Point mutations in a minibinder designed against Mediator subunit 31

The target was subunit 31 of Mediator, the complex that links gene regulators to RNA polymerase II. The site was a mostly helical surface with aromatic and aliphatic side chains and several charged ones. All structures and binding effects described here were predicted by computation, and none was measured.

Target sequence: MAAAVAMETDDAGNRLRFQLELEFVQCLANPNYLNFLAQRGYFKDKAFVNYLKYLLYWKEPEYAKYLKYPQCLHMLELLQYEHFRKELVNAQCAKFIDEQQILHWQHYSRKRMRLQQALAEQQQQNNTSGK

Starting binder, 94 residues: SFSFFDDDDDEEIIEELIEILKEFAPDDEYKKKAEQIFEYLKKGVFSSRYKRIFQKAFLALKEKGDKEGIKRLVILFIAYFSYQMDQFLKLFSN

The starting binder's fourth helix lay along target L20, F24, Y33, F36, R40, Y42, A47, F48, Y51 and Y54. Its third helix met target L16 and L20, while its second helix and a nearby loop reached target Y42, D45 and A47. Each variant was made from the best design so far, initially the starting binder, and compared with it. Mutated positions always belong to the binder.

Variant 1. The mutation was I to V at position 75, in the fourth helix, where the isoleucine packed against target A47, F48 and Y51. The variant ranked lower. Valine kept F48 and Y51 but lost A47, and although binder A79 gained contact with target F48, the shorter side chain probably filled this hydrophobic patch less well.

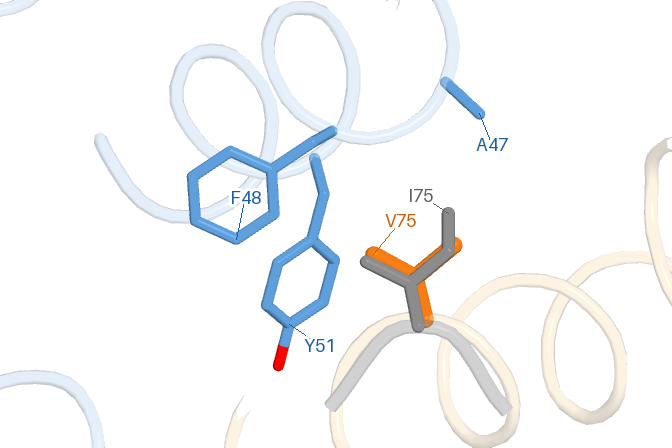
I to V at position 75 beside target A47, F48 and Y51, with the old side chain gray, the new one orange and target residues blue. Throughout, dashed lines are the polar contacts of just the one model drawn; the description keeps to bonds found in a majority of the models.

Variant 2. In the second helix, Y to E at position 30 replaced a tyrosine that rested on target D45 and hydrogen-bonded to it. This was computed to be strongly unfavorable, and no reliable binding arrangement emerged. Glutamate probably both removed the hydrogen-bond donor and set one negative charge against another.

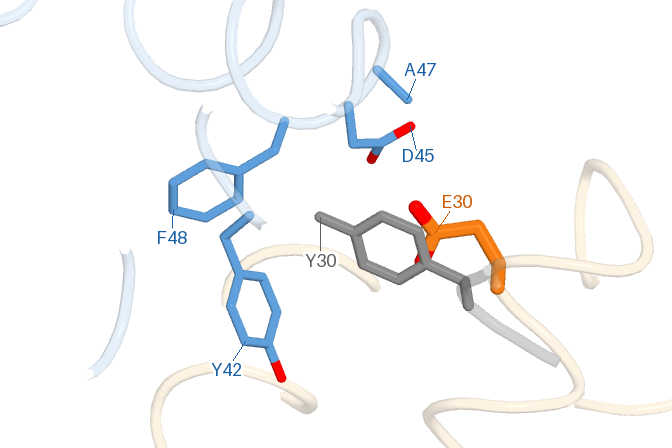
Y to E at position 30, overlaid on the earlier pose, with target Y42, D45, A47 and F48.

Variant 3. D to R at position 86 altered a fourth-helix aspartate that lay against target F36 and formed a salt bridge with target R40. The design ranked lower, and its placement on the target was uncertain. Reversing the charge likely turned attraction to R40 into repulsion.

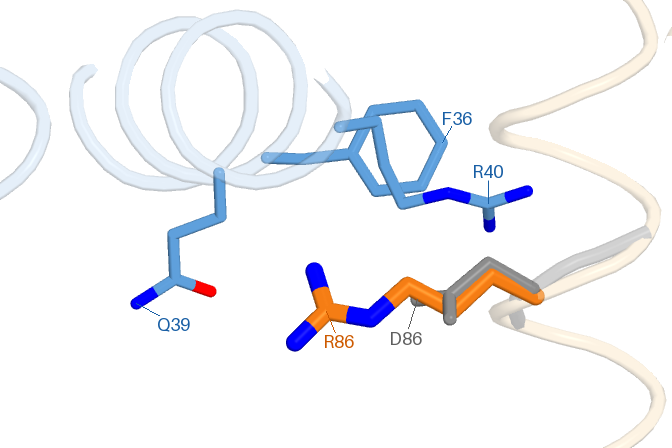
D to R at position 86, with target F36, Q39 and R40.

Variant 4. The fourth-helix alanine changed by A to W at position 79 touched target F24 and made a backbone hydrogen bond to target Y33. Tryptophan ranked far lower and gave no dependable model of the complex. Its large ring system probably could not fit where the helix came so close to the target.

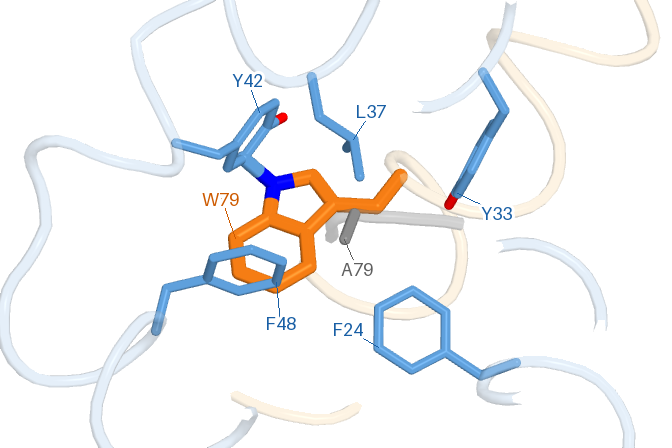
A to W at position 79, with target F24, Y33, L37, Y42 and F48.

Variant 5. I to D at position 75 returned to the isoleucine contacting target A47, F48 and Y51. The mutation was computed to be highly unfavorable, leaving the binder's position unresolved. Burying a carboxylate among these side chains would cost it its surrounding water, plausibly a greater penalty than the packing lost with valine.

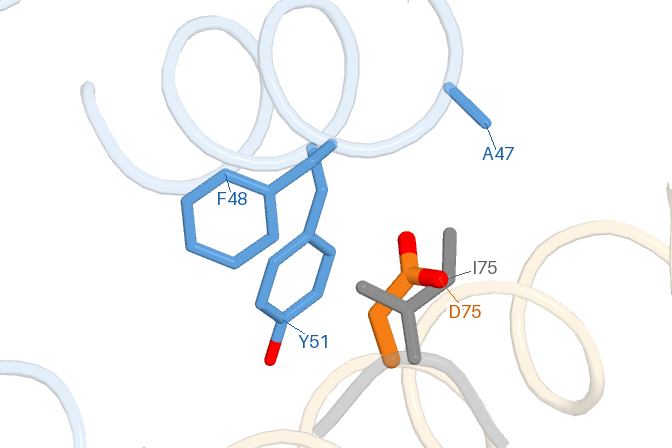
I to D at position 75, overlaid on the earlier pose, with target A47, F48 and Y51.

Variant 6. L to I at position 73 exchanged a fourth-helix leucine that only grazed target L20. The variant ranked much lower, with no convincing docked structure. So light a contact does not explain this, though isoleucine's branch near the backbone may have disturbed the helix or the binder's own packing.

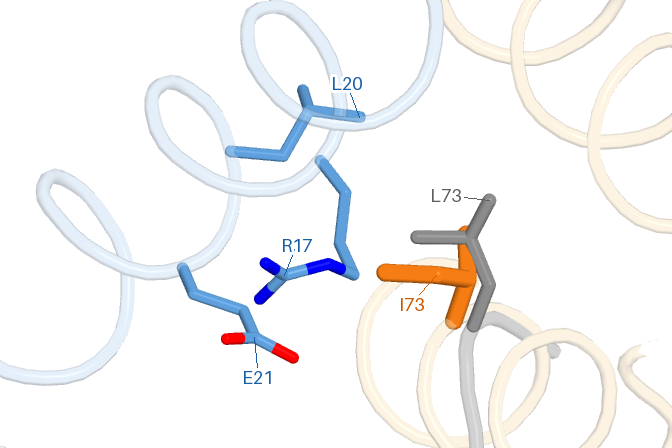
L to I at position 73, overlaid on the earlier pose, with target R17, L20 and E21.

Variant 7. Toward the end of the fourth helix, Y to L at position 83 replaced a tyrosine nestled against target Y33 and F36. Leucine was computed to be very unfavorable, and the complex could not be modelled with confidence. It probably lacked the reach and flat surface needed to cover the two target rings.

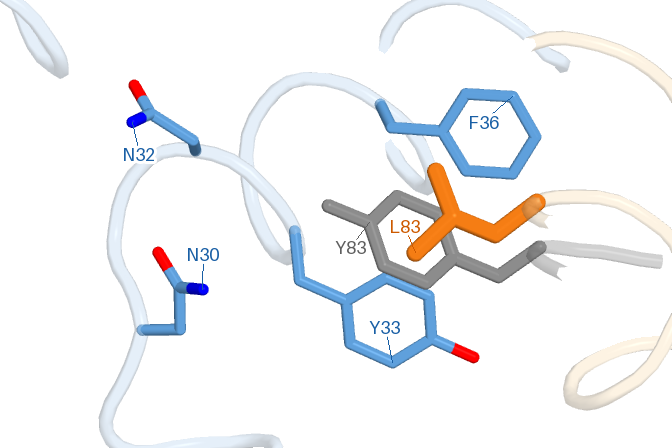
Y to L at position 83, with target N30, N32, Y33 and F36.

Variant 8. Y to M at position 83 changed the same partner of target Y33 and F36. This design ranked lower. Methionine retained both contacts, suggesting that a long, flexible chain could reach the rings but matched them less well than tyrosine did.

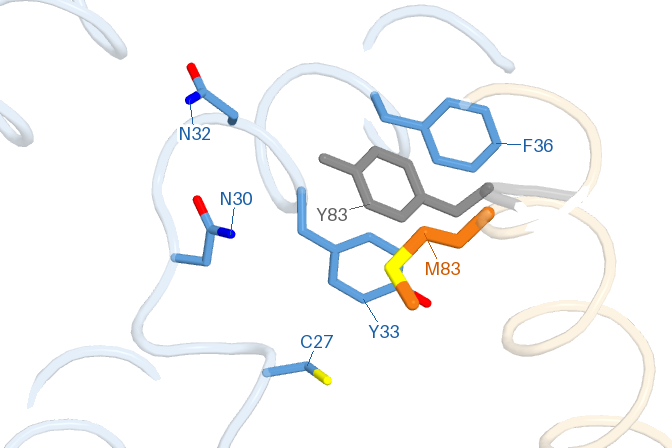
Y to M at position 83, with target C27, N30, N32, Y33 and F36.

Variant 9. In the third helix, A to N at position 57 replaced an alanine seated against target L16. The variant ranked far lower and had no well-defined binding mode. Asparagine is larger, polar and less suited to a helix, and any of these traits could have spoiled a close nonpolar contact.

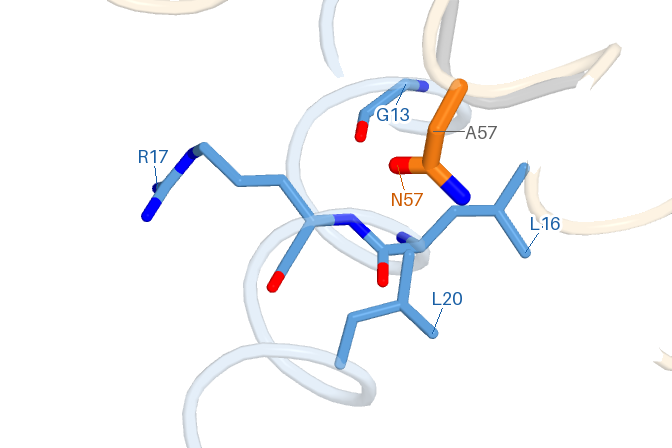
A to N at position 57, overlaid on the earlier pose, with target G13, L16, R17 and L20.

Variant 10. A to G at position 79 removed the methyl group of the alanine beside target F24 and Y33. The effect was computed to be strongly unfavorable, and no trustworthy complex was obtained. Glycine probably lost the F24 packing and loosened the helix. Together with tryptophan, it suggested a narrow tolerance for size here.

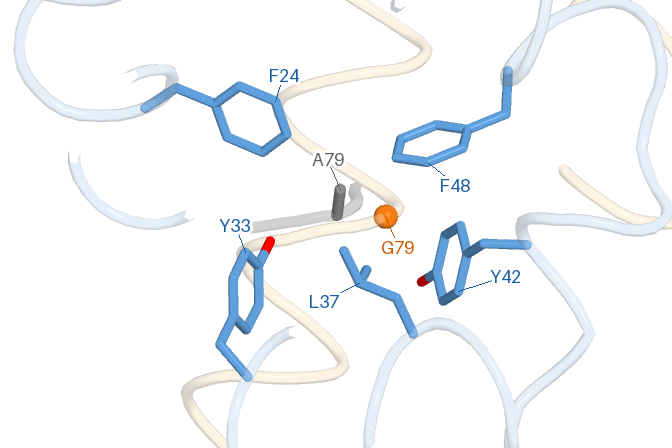
A to G at position 79, overlaid on the earlier pose, with target F24, Y33, L37, Y42 and F48.

Variant 11. Y to I at position 83 again substituted the tyrosine lying on target Y33 and F36. Isoleucine ranked much lower, and its contacts could not be assigned reliably. As with leucine, a compact branched chain appeared unable to stand in for the ring.

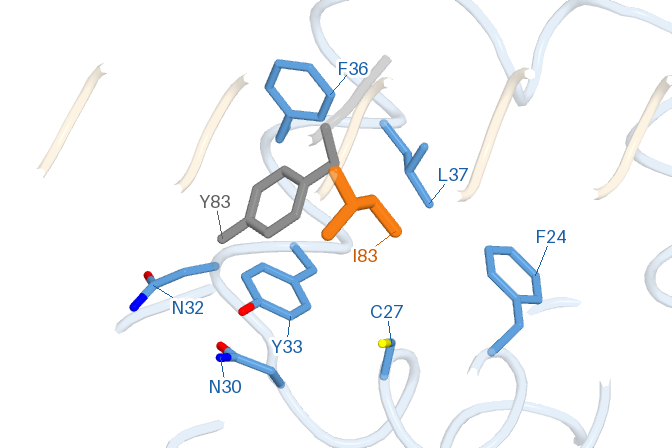
Y to I at position 83, with nearby target residues including F24, Y33, F36 and L37.

Variant 12. I to Y at position 78 affected a fourth-helix isoleucine in marginal contact with target Y42. The mutation was computed to be highly unfavorable, with no credible placement of the binder. The original contact offers little explanation, although the bulkier ring may have crowded Y42 or the binder itself.

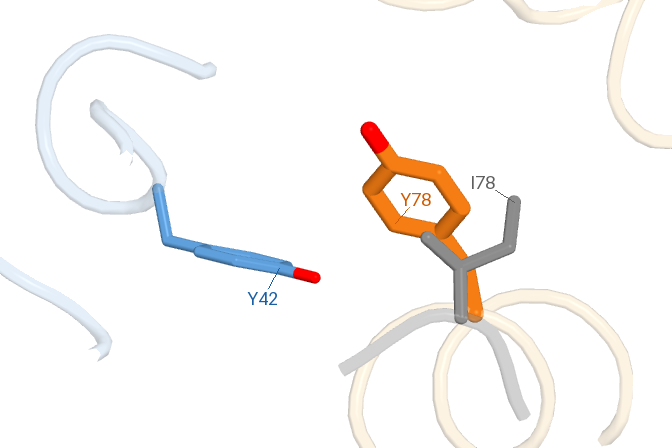
I to Y at position 78, with target Y42.

Variant 13. L to R at position 76 replaced a fourth-helix leucine packed among target L20, F24 and Y51. The design ranked far lower, and the prediction did not settle on a bound structure. Arginine's length and full positive charge were probably hard to accommodate among these side chains.

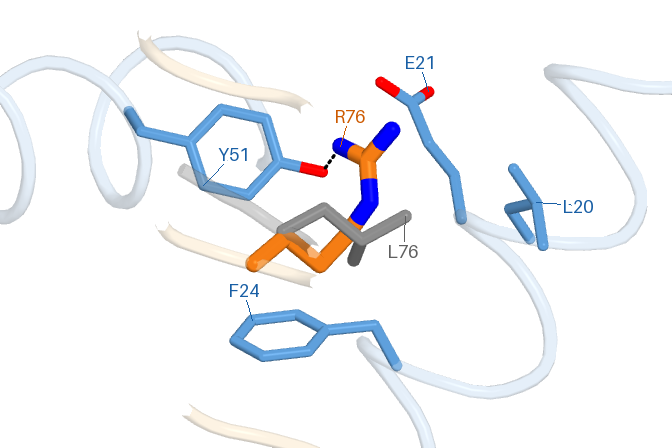
L to R at position 76, with target L20, E21, F24 and Y51.

Variant 14. A to I at position 60 enlarged a third-helix alanine that just brushed target G13. The variant ranked lower, even though isoleucine packed against both target A12 and G13. The added contact does not account for the result, but extra bulk may have shifted the neighboring helices.

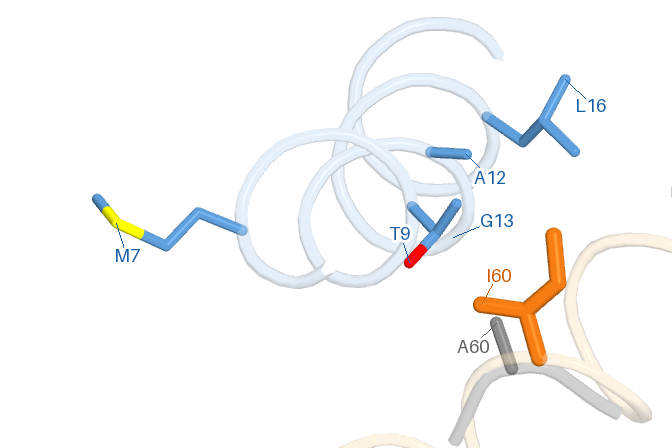
A to I at position 60, with target M7, T9, A12, G13 and L16.

Variant 15. S to T at position 82 changed a fourth-helix serine that touched target F36 and hydrogen-bonded to target Y42. The mutation was computed to be favorable, and this variant became the best design so far. Threonine kept the Y42 bond but no longer packed on F36. The contacts do not explain the gain, though the added methyl may have steadied the hydroxyl's orientation.

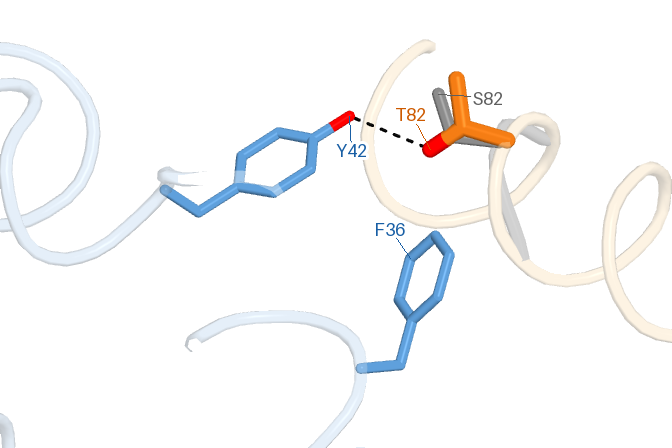
S to T at position 82, with target F36 and Y42.

Variant 16. With T82 carried forward, Y to V at position 83 replaced the adjacent tyrosine, which had contacted target Y33 and F36. Valine ranked far lower and yielded no reliable interface. It was the third branched aliphatic residue to do so here, consistent with a need for reach and an aromatic face beyond hydrophobicity alone.

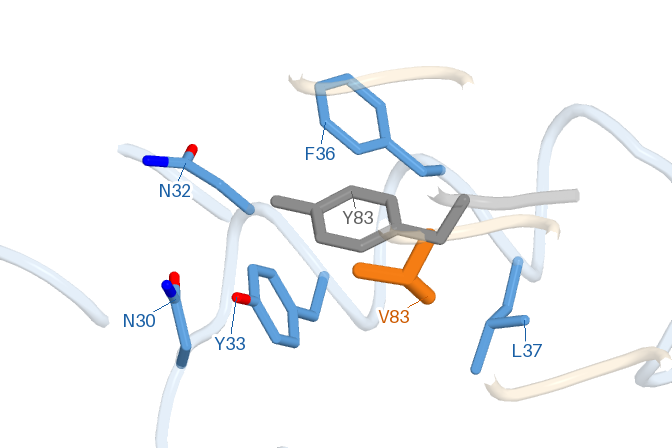
Y to V at position 83, with target N30, N32, Y33, F36 and L37.

Variant 17. L to Q at position 76 was also made in the T82 design, where the leucine contacted target L20, E21, F24 and Y51. The variant ranked much higher and became the best design so far. Glutamine gave up the E21 contact, kept the other three, and added hydrogen bonds to the L20 backbone and to Y51. Its neutral amide probably satisfied polar groups that leucine could not, without the length and charge of arginine.

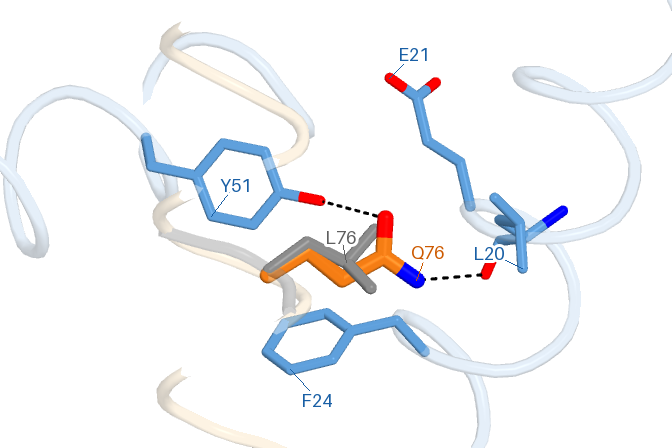
L to Q at position 76, with target L20, E21, F24 and Y51.

Variant 18. In the design carrying Q76 and T82, Q to M at position 87 changed a residue late in the fourth helix that had no persistent contact with the target. This was computed to be unfavorable. Methionine made no lasting contact either, so the interface does not explain the result; exposing a nonpolar side chain to water may have contributed.

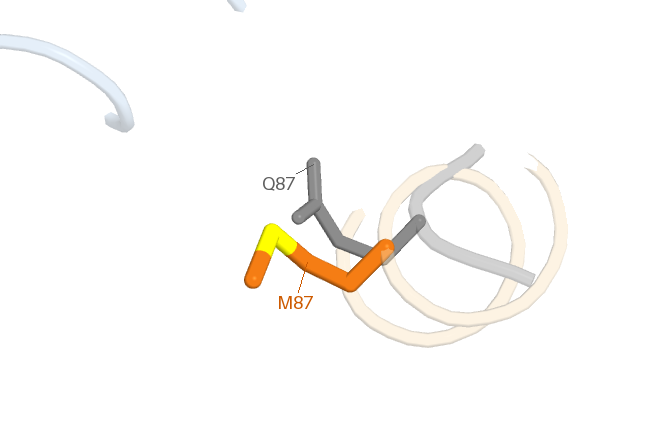
Q to M at position 87, with no target residue near enough to be drawn.

The best design overall was variant 17, combining S to T at position 82 with L to Q at position 76. It ranked far higher than the starting binder, and its interface was predicted with confidence.

Final binder sequence: SFSFFDDDDDEEIIEELIEILKEFAPDDEYKKKAEQIFEYLKKGVFSSRYKRIFQKAFLALKEKGDKEGIKRLVIQFIAYFTYQMDQFLKLFSN

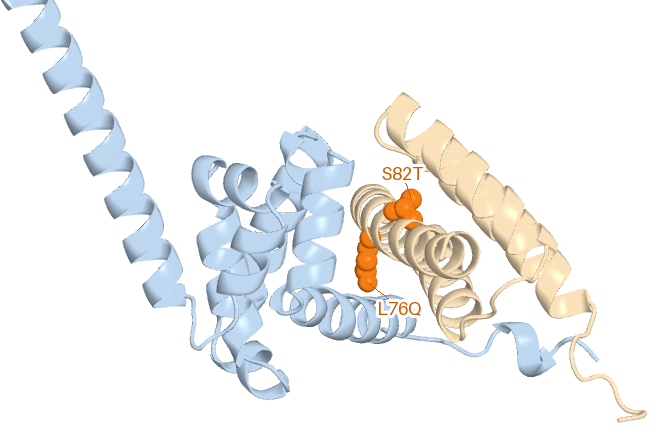
The whole final complex, with the target pale blue, the binder pale orange and the side chains that differ from the start as orange spheres.

Against this target, the predictions favored an interface carried mainly by the binder's fourth helix. They preferred isoleucine at position 75 against target A47, F48 and Y51, and a neutral amide at 76 that both packed and hydrogen-bonded between target L20 and Y51. Further along, they favored alanine at 79 near target Y33, threonine at 82 bonded to target Y42, an aromatic ring at 83 against target Y33 and F36, and an acid at 86 paired with target R40. Supporting contacts came from tyrosine at 30, bonded to target D45, and a small nonpolar residue at 57 against target L16.

The predictions disfavored like charges facing target D45 or R40, aspartate at 75, arginine at 76, glycine or great bulk at 79, and aliphatic replacements at 83, especially branched ones. Positions 60, 73, 78 and 87 had little or no target contact when mutated, yet the one mutation tried at each ranked lower, so a light contact was no assurance that a residue could be changed freely.